Scientist: The target is a Bacteroidota ParE toxin from the parDE type II toxin-antitoxin system, and the binder is an antibody Fv, with each chain numbered sequentially.

Target: MEEESSYVVDITPEGETYYYDLLKYLYSTHSEESADRKSDEILDMALSLDKMPNRGSDEDKLAFLGVGHKYLLYEVTTRKTIKIIYFIDNSAKMVYVTDFFPTEMDDSRIEERNQ

Starting design: VH: QVQLQESGPGLVKPSETLSLTCTVSGGSLTSGRYSWGWIRQPPGKGLEWIGSILNGKLTLYNPSLKSRVTISVDTSKNQFSLKMNSMTAADTAVYYCARLELLFGDKPGERSTAYVDYWGQGTLVTVSS VL: QSALTQPPSVSGAPGQRVAISCTGSSANGEALGPVHWYQQLPRTAPKLLIYGNDKRASGVPDRFSGSQSGTSASLVITGLQPEDEADYFCQSLDSSLRAYVFGTGTKVTVL

A model of the two together, with the target as the first chain:
Amino acid sequence: MEEESSYVVDITPEGETYYYDLLKYLYSTHSEESADRKSDEILDMALSLDKMPNRGSDEDKLAFLGVGHKYLLYEVTTRKTIKIIYFIDNSAKMVYVTDFFPTEMDDSRIEERNQ
Amino acid sequence: QVQLQESGPGLVKPSETLSLTCTVSGGSLTSGRYSWGWIRQPPGKGLEWIGSILNGKLTLYNPSLKSRVTISVDTSKNQFSLKMNSMTAADTAVYYCARLELLFGDKPGERSTAYVDYWGQGTLVTVSS
Amino acid sequence: QSALTQPPSVSGAPGQRVAISCTGSSANGEALGPVHWYQQLPRTAPKLLIYGNDKRASGVPDRFSGSQSGTSASLVITGLQPEDEADYFCQSLDSSLRAYVFGTGTKVTVL
């Protein structure tokens, strides 16, 4: 039986900046009620990484850093998704969320934002 | 229109914990447009931001105070609170609760800021034996 | 710990112009982010005057104006009135500290 471990989820300074960019997008393109709900759901998904954080997909664009970045996907609409990008420090039992990346952007921007 | 009202003790003994509550009327704590925070002013001195909270989940604290400050939200009462441990005489001040409106950065990756658009009336907290 | 310096006081006669500087000090020479300004009348809570460098809050007379350039910001009061006698504080985000920082404060005296 695998013991379920709890992690502390921390949104990095860079991750917070990109979360605010996402808020700007949501409030400019959705109703107030929809933007409030989606922004809360995205944050909840990021914070859910306190359990089973290895479930995310590997972020190949950041493999060169040697850190082991992963991502979860949040569907804003049927045509727009957000990558919640993070990495795990297993010895400290920490998950660091570093980005909220809109997938319609050029994937090369992932490297730029995370250097 | 939004109104903010601080409540809590006006006198705290040294080494004890300050607990303040801000009651919000005319607005909701559940919006990503606003954060909710605490600012203090020692008598005759300037203003010091203590910390703020967005969506009841994302906290940002003044680094000089972070080790002893907790801000939390009770949405059922439309209230947010400040706890500050290990009070000393240097912590004597008027404490204001505040609503901060986000001002988003112009370009992607540019850091957003905030300004206080509503202030509470303030409550004096004295730390004395 | 405040990185925003203001003159301790300025004064002017009614009808005159006064200016209040707000100067960031950073060893890295970083530009000042958007600056906001507050007025605090005696024994009252502060109130918002200017946000985003130059935008007036609702109900603020147009004799109050703000500007920002590089590491410095300025609040200008033209046509100084007796009711303008108050303390004035600038505020910005210090990106390296991740902290909202208020300026040291300026007392405006109307002569």
């Amino acid at each position: 039986m695998e013991e379920e471990s709890s992690y502390v989820v921390d949104i990095t300074p860079e991750g917070e900046t990109y979360y605010y960019d996402l808020l700007k997008y949501l409030y400019s393109t959705h109703s107030e009620e929809s933007a409030d709900r989606k922004s809360d759901e995205i944050l909840d998904m990021a914070l859910s990484l306190d359990k089973m954080p290895n479930r995310g997909s590997d972020e190949d664009k950041l493999a060169f850093l040697g850190v082991g970045h992963k991502y979860l996907l949040y569907e804003v609409t049927t045509r727009k998704t957000i990558k919640i990008i993070y990495f795990i420090d297993n010895s400290a039992k920490m998950v660091y969320v570093t980005d909220f990346f809109p997938t319609e952007m050029d994937d090369s921007r992932i490297e730029e934002r995370n250097q | 229109q939004v109104q903010l009202q601080e409540s809590g003790p006006g006198l705290v003994k040294p080494s004890e914990t300050l607990s303040l509550t801000c009651t919000v009327s005319g607005g909701s704590l559940t919006s990503g447009r606003y954060s909710w925070g605490w600012i203090r002013q020692p008598p005759g001195k300037g203003l010091e931001w203590i910390g703020s909270i967005l969506n009841g989940k994302l906290t940002l604290y003044n680094p000089s105070l972070k080790s002893r400050v907790t801000i939390s939200v009770d949405t059922s009462k439309n209230q947010f609170s400040l706890k500050m441990n290990s009070m000393t005489a240097a912590d004597t001040a008027v404490y204001y609760c505040a609503r901060l409106e986000l001002l988003f950065g112009d370009k992607p990756g540019e850091r957003s800021t905030a300004y206080v658009d509503y202030w509470g009336q303030g409550t004096l907290v004295t730390v004395s034996s | 710990q405040s990185a925003l310096t203001q003159p301790p006081s300025v004064s002017g006669a009614p009808g005159q112009r006064v200016a209040i500087s707000c100067t960031g000090s950073s060893a890295n020479g970083e530009a000042l982010g958007p600056v906001h300004w507050y007025q605090q009348l005696p024994r009252t809570a502060p109130k918002l005057l200017i946000y985003g460098n130059d935008k007036r809050a609702s109900g603020v007379p147009d004799r109050f104006s703000g500007s920002q350039s590089g590491t410095s910001a300025s609040l200008v009061i033209t046509g100084l009135q007796p009711e303008d006698e108050a303390d004035y504080f600038c505020q910005s985000l210090d990106s390296s500290l991740r902290a909202y920082v208020f300026g040291t404060g300026t007392k405006v005296t109307v002569l």

How does the antibody sit?

Colleague: Every structure and outcome here is computed; none of these antibodies has been made or measured. The Fv covers a mostly helical face. In CDR-H1, VH Gly32 and Arg33 meet target Tyr27, and Arg33 forms a salt bridge with target Glu32. In CDR-H2, VH Leu54 and Leu58 lie against target Tyr19, while VH Lys57 pairs with target Asp40 and Asp44. From CDR-H3, VH Leu102 rests on target Tyr20 and VH Phe104 on target Leu23 and Lys24. VL Arg98, in CDR-L3, bridges to target Glu16.

Scientist: What does VH Leu54Pro do?

Colleague: Predicted affinity is about the same, so the starting design remains the incumbent. The leucine packs against target Tyr19 and Tyr20, whereas proline only grazes Tyr20. That packing seems to contribute little.

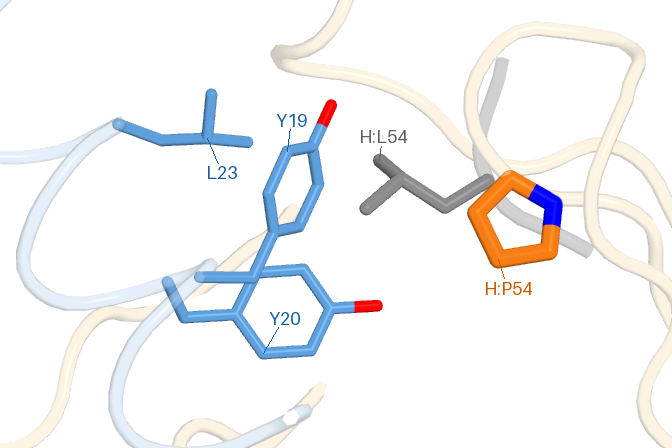
VH Leu54Pro beside target Tyr19, Tyr20 and Leu23, with the old side chain gray, the new one orange and target residues blue. The close-ups each come from a single predicted structure, whose polar contacts are dashed; the discussion ignores those that don't recur across predictions.

Scientist: And VH Ser31Asp, in CDR-H1?

Colleague: It is predicted to weaken binding severely. The serine sits at the fringe of target Tyr27, Glu32 and Asp36. The mutant has no reliable pose to inspect, but a carboxylate beside two acidic residues would plausibly be repelled.

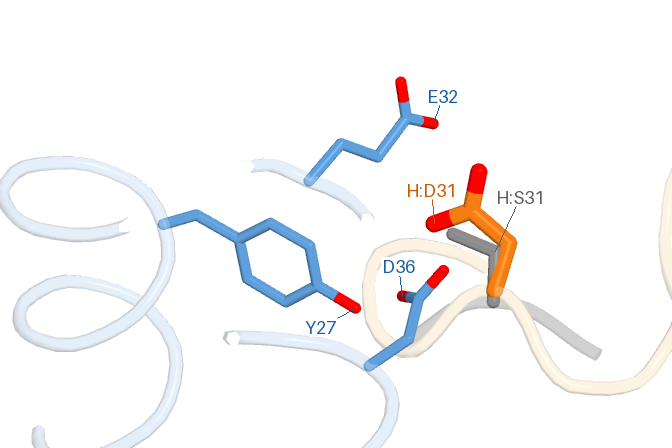
VH Ser31Asp with target Tyr27, Glu32 and Asp36.

Scientist: How about VH Arg33Ser with VH Asp106Thr, in CDR-H3?

Colleague: This mutant ranks far lower. In the incumbent, the arginine engages target Tyr27 and Glu32, and the aspartate makes a backbone hydrogen bond with target Lys24. After the change, the antibody cannot be placed with confidence. Serine may be too small to cover the tyrosine, though either mutation could be responsible.

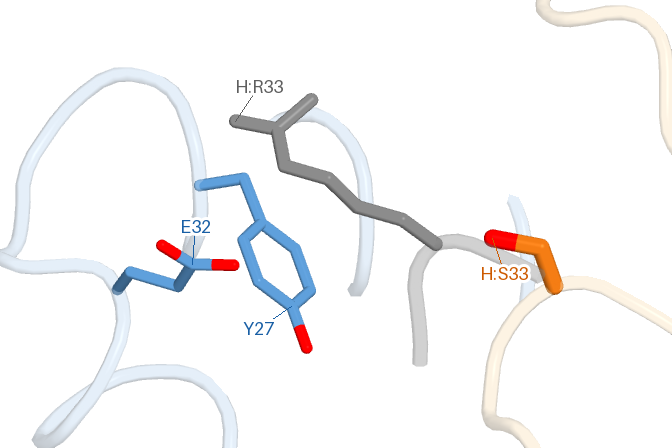
VH Arg33Ser with target Tyr27 and Glu32.

Scientist: What comes of VH Thr30Ser, in CDR-H1, plus VH Arg111Lys, in CDR-H3?

Colleague: The ranking hardly moves, and the incumbent stays. Serine, like threonine, only brushes target Asp36. The lysine hydrogen-bonds to target Thr17, where the arginine has no lasting contact, but these conservative swaps bring no net benefit.

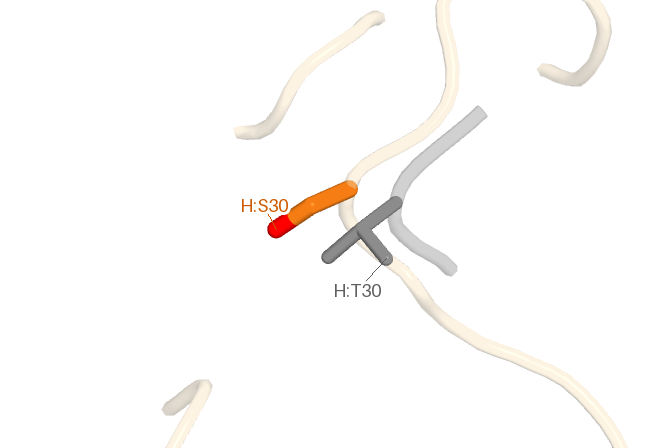
VH Thr30Ser, with no target residue near enough to be drawn.

Scientist: What about VH Ser112Thr, in CDR-H3?

Colleague: That is predicted to strengthen binding, and the mutant becomes the incumbent. Serine scarcely reaches target Tyr20, while threonine packs against it. The added methyl group probably supplies a nonpolar surface for the ring without giving up the hydroxyl.

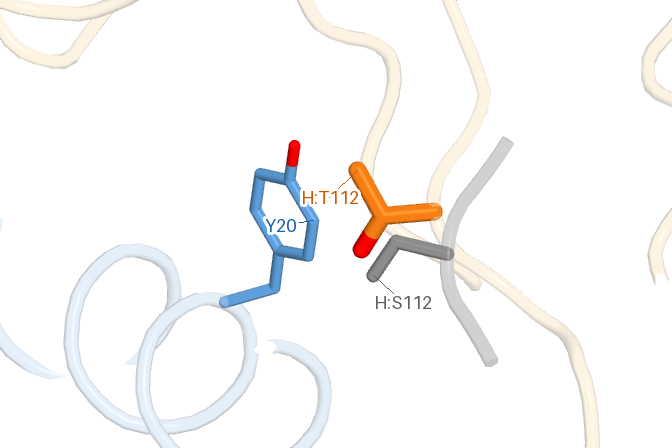
VH Ser112Thr next to target Tyr20.

Scientist: Suppose that design takes VH Leu102Val and VH Thr112Met.

Colleague: Predicted affinity is lower, so both are dropped. Methionine still lies against target Tyr20, but valine, a carbon shorter than leucine, loses its hold on that ring. The lost reach is a likely cause, although methionine may also fit less well than threonine.

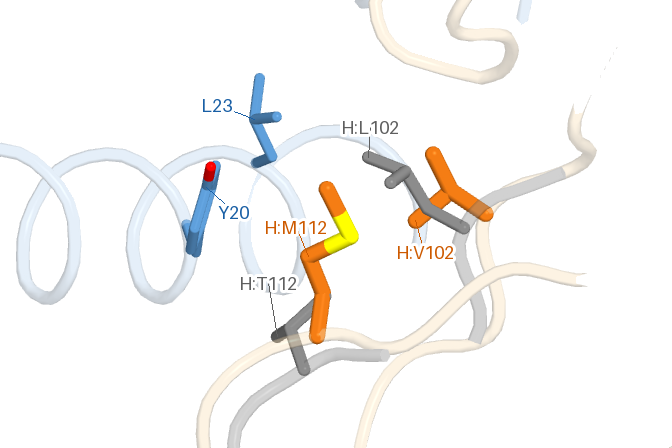
VH Leu102Val and VH Thr112Met with target Tyr20 and Leu23.

Scientist: How does VH Arg111Asn fare alongside VL Arg98Phe?

Colleague: It ranks lower than the incumbent. VH position 111 just skims target Thr17 either way. The phenylalanine packs on target Glu16, Thr17 and Tyr20, but gives up the arginine's salt bridge to Glu16 and its contact with target Pro13. Elsewhere, VH Leu60 and Phe104 gain packing, while VH Asn55 loses a hydrogen bond to target Tyr19 and VH Lys57 stops packing on target Asp44. Extra nonpolar contact may be a poor exchange for the charge pair, though the two mutations cannot be separated.

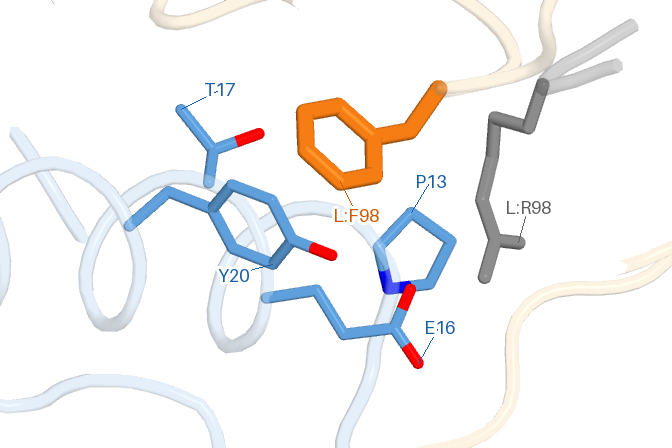
VL Arg98Phe among target Pro13, Glu16, Thr17 and Tyr20.

Scientist: And VH Gly32Gln with VH Leu60Met, in CDR-H2?

Colleague: Predicted binding is essentially unchanged, and neither is kept. Glutamine replaces the glycine's backbone bond to target Tyr27 with hydrogen bonds to target Tyr19, Asp36 and Ser39, and also leans on target Leu23. Methionine loses the leucine's faint contact with target Glu16. VH Asn55 shifts its hydrogen bond from target Tyr19 to Asp40, and VH Phe104 gains target Tyr27. Meanwhile, VH Ser31 lets go of target Asp36 and VH Leu54 of target Tyr20. The gains and losses appear to cancel.

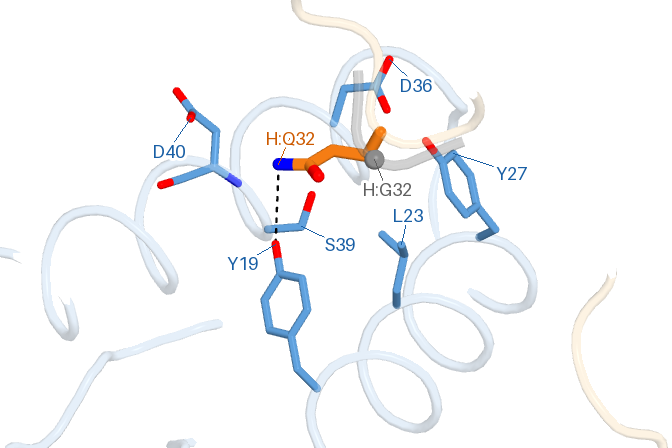
VH Gly32Gln with target Tyr19, Leu23, Tyr27, Asp36, Ser39 and Asp40.

Scientist: What happens with VH Thr30Ile and VL Tyr100Asn, in CDR-L3?

Colleague: Together they are predicted to boost binding, giving a new incumbent. Where threonine only skirts target Asp36, isoleucine packs against target Asp40, perhaps because its longer side chain reaches the helix better. VH Leu54 slips off target Tyr20. VL position 100 has no stable target contact before or after, so contacts cannot explain any part it plays, and the isoleucine cannot take sole credit.

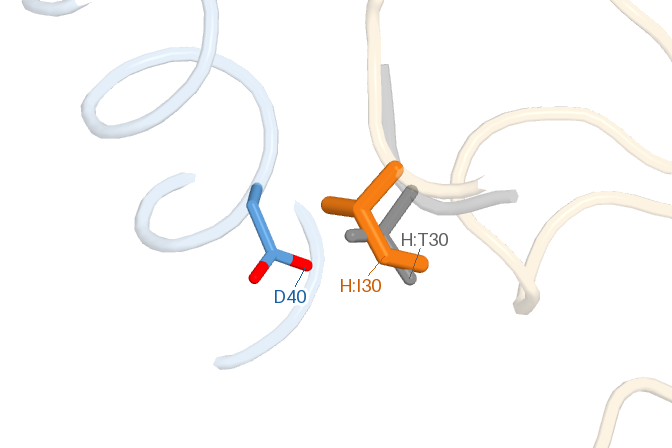
VH Thr30Ile beside target Asp40.

Scientist: What of VH Arg33Glu combined with VL Arg98Lys?

Colleague: The pair is predicted to diminish binding and is discarded. Glutamate still rests on target Tyr27, but the salt bridge is gone and a negative charge now sits near target Glu32 and Asp36. Lysine keeps the contact with target Pro13 yet, despite its positive charge, misses the bridge to target Glu16. Repulsion in VH and the lost pairing in VL could each contribute.

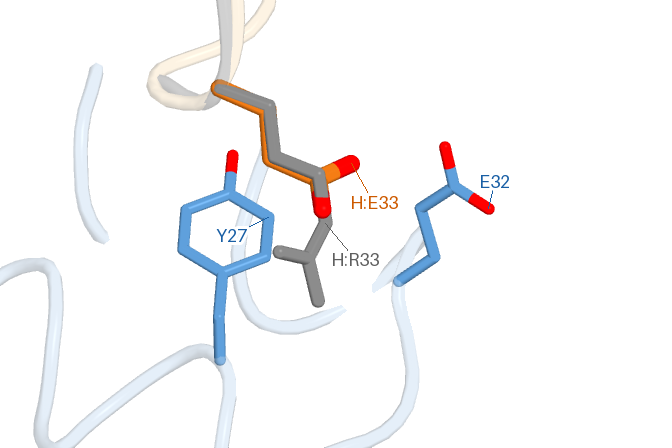
VH Arg33Glu with target Tyr27 and Glu32.

Scientist: How do VH Ser35Gln, in CDR-H1, and VH Leu60Asn do?

Colleague: This mutant ranks higher and takes over as the incumbent. The serine makes no persistent contact, but the longer glutamine hydrogen-bonds to target Tyr20. Asparagine turns the leucine's marginal contact with target Glu16 into a hydrogen bond, and VH Leu58 now packs on that glutamate too. Neutral amides suit hydroxyl and carboxylate partners, so either or both may help.

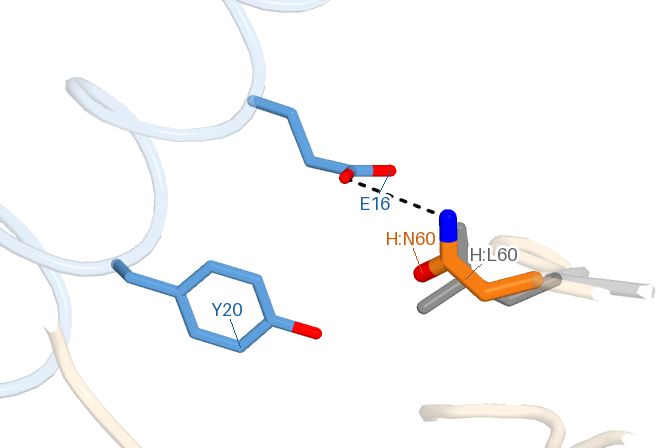
VH Leu60Asn with target Glu16 and Tyr20.

Scientist: And VH Arg33Leu by itself?

Colleague: It ranks level with the incumbent, which stays. Leucine preserves the packing on target Tyr27 and Glu32, while losing the salt bridge and a backbone hydrogen bond to Tyr27. So the positive charge looks dispensable. Given the serine and glutamate mutants, each of which carries another mutation, I infer that this position needs some bulk and no negative charge.

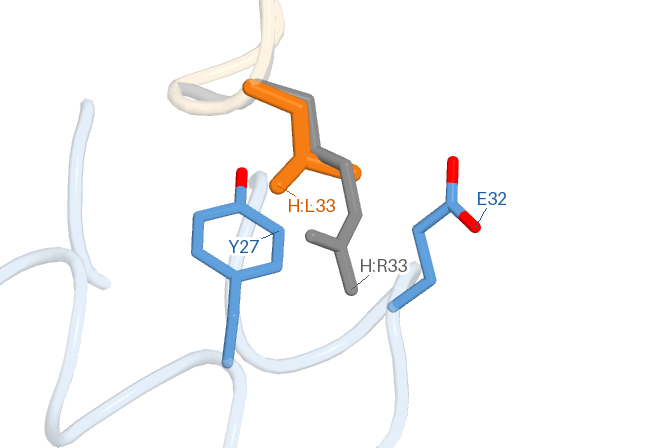
VH Arg33Leu against target Tyr27 and Glu32.

Scientist: What about VH Arg111Gln with VL Ala57Pro, in CDR-L2?

Colleague: There is no appreciable change in predicted affinity, so neither is carried forward. In this incumbent the arginine hydrogen-bonds to target Thr17, which glutamine merely grazes. VL position 57 has no steady contact with either side chain. As the lysine mutant also suggests, a bond to target Thr17 seems to matter little.

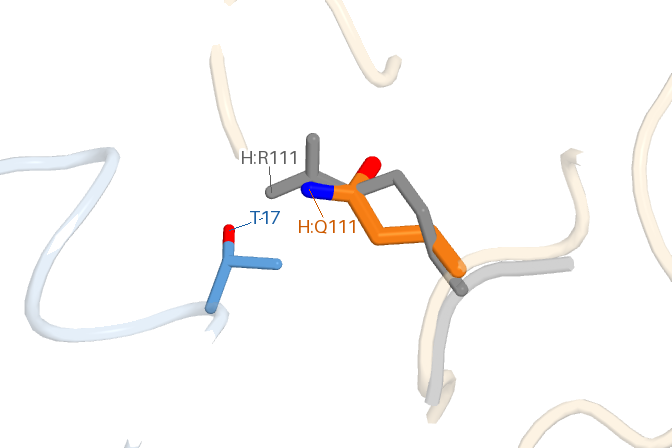
VH Arg111Gln near target Thr17.

Scientist: And VH Arg33Leu together with VH Thr113Glu, in CDR-H3?

Colleague: The mutant ranks about even, leaving the incumbent in place. Leucine again keeps the arginine's packing without its polar bonds, and neither threonine nor glutamate settles on the target. Backbone hydrogen bonds appear from VH Asp106 to target Lys24 and from VH Gly109 to target Asp21, with no evident payoff.

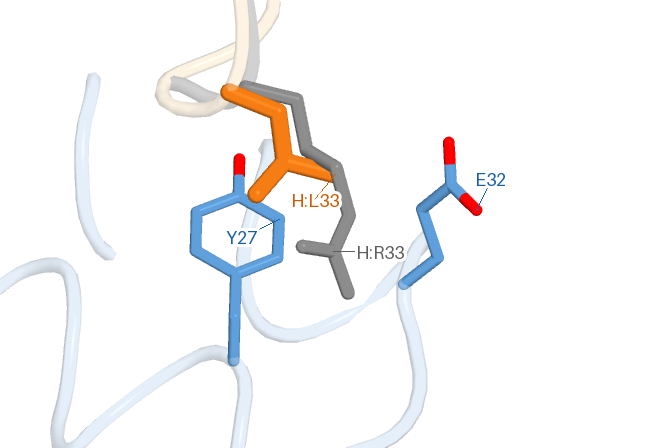
VH Arg33Leu alongside target Tyr27 and Glu32.

Scientist: Which design is best overall?

Colleague: The one carrying VH Thr30Ile, Ser35Gln, Leu60Asn and Ser112Thr, plus VL Tyr100Asn. It ranks far higher than the starting design, and its interface is predicted with confidence.

Final design: VH: QVQLQESGPGLVKPSETLSLTCTVSGGSLISGRYQWGWIRQPPGKGLEWIGSILNGKLTNYNPSLKSRVTISVDTSKNQFSLKMNSMTAADTAVYYCARLELLFGDKPGERTTAYVDYWGQGTLVTVSS VL: QSALTQPPSVSGAPGQRVAISCTGSSANGEALGPVHWYQQLPRTAPKLLIYGNDKRASGVPDRFSGSQSGTSASLVITGLQPEDEADYFCQSLDSSLRANVFGTGTKVTVL

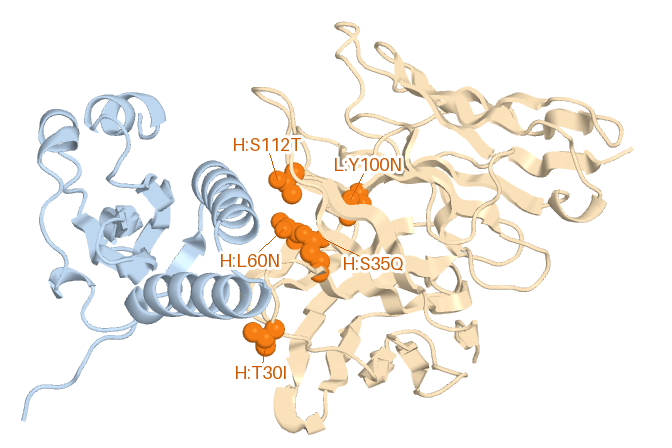
The whole final complex, with the target pale blue, the binder pale orange and side chains that differ from the start as orange spheres.

Scientist: So what does this target want from a binder?

Colleague: The predictions favor surrounding target Tyr20, with threonine at VH 112, a leucine's reach at VH 102 and a hydrogen-bonding glutamine at VH 35. The threonine is the only gain shown in isolation. Around the acidic residues, they favor VL Arg98 and VH Asn60 at target Glu16, a small neutral VH Ser31 at target Asp36, and VH Ile30 at target Asp40. VH 33 can be arginine or leucine, both of which cover target Tyr27.

VH Lys57 on target Asp40 and Asp44, VH Asn55 on target Tyr19, and VH Phe104 on target Leu23 and Lys24 also carry the modelled interface, though no mutant probes them. VH 54 and 111 look more forgiving.

The main thing to avoid is negative charge facing target Glu32 and Asp36. Shrinking VH 33 or 102 and replacing VL Arg98 also look risky, although that evidence comes from paired mutations.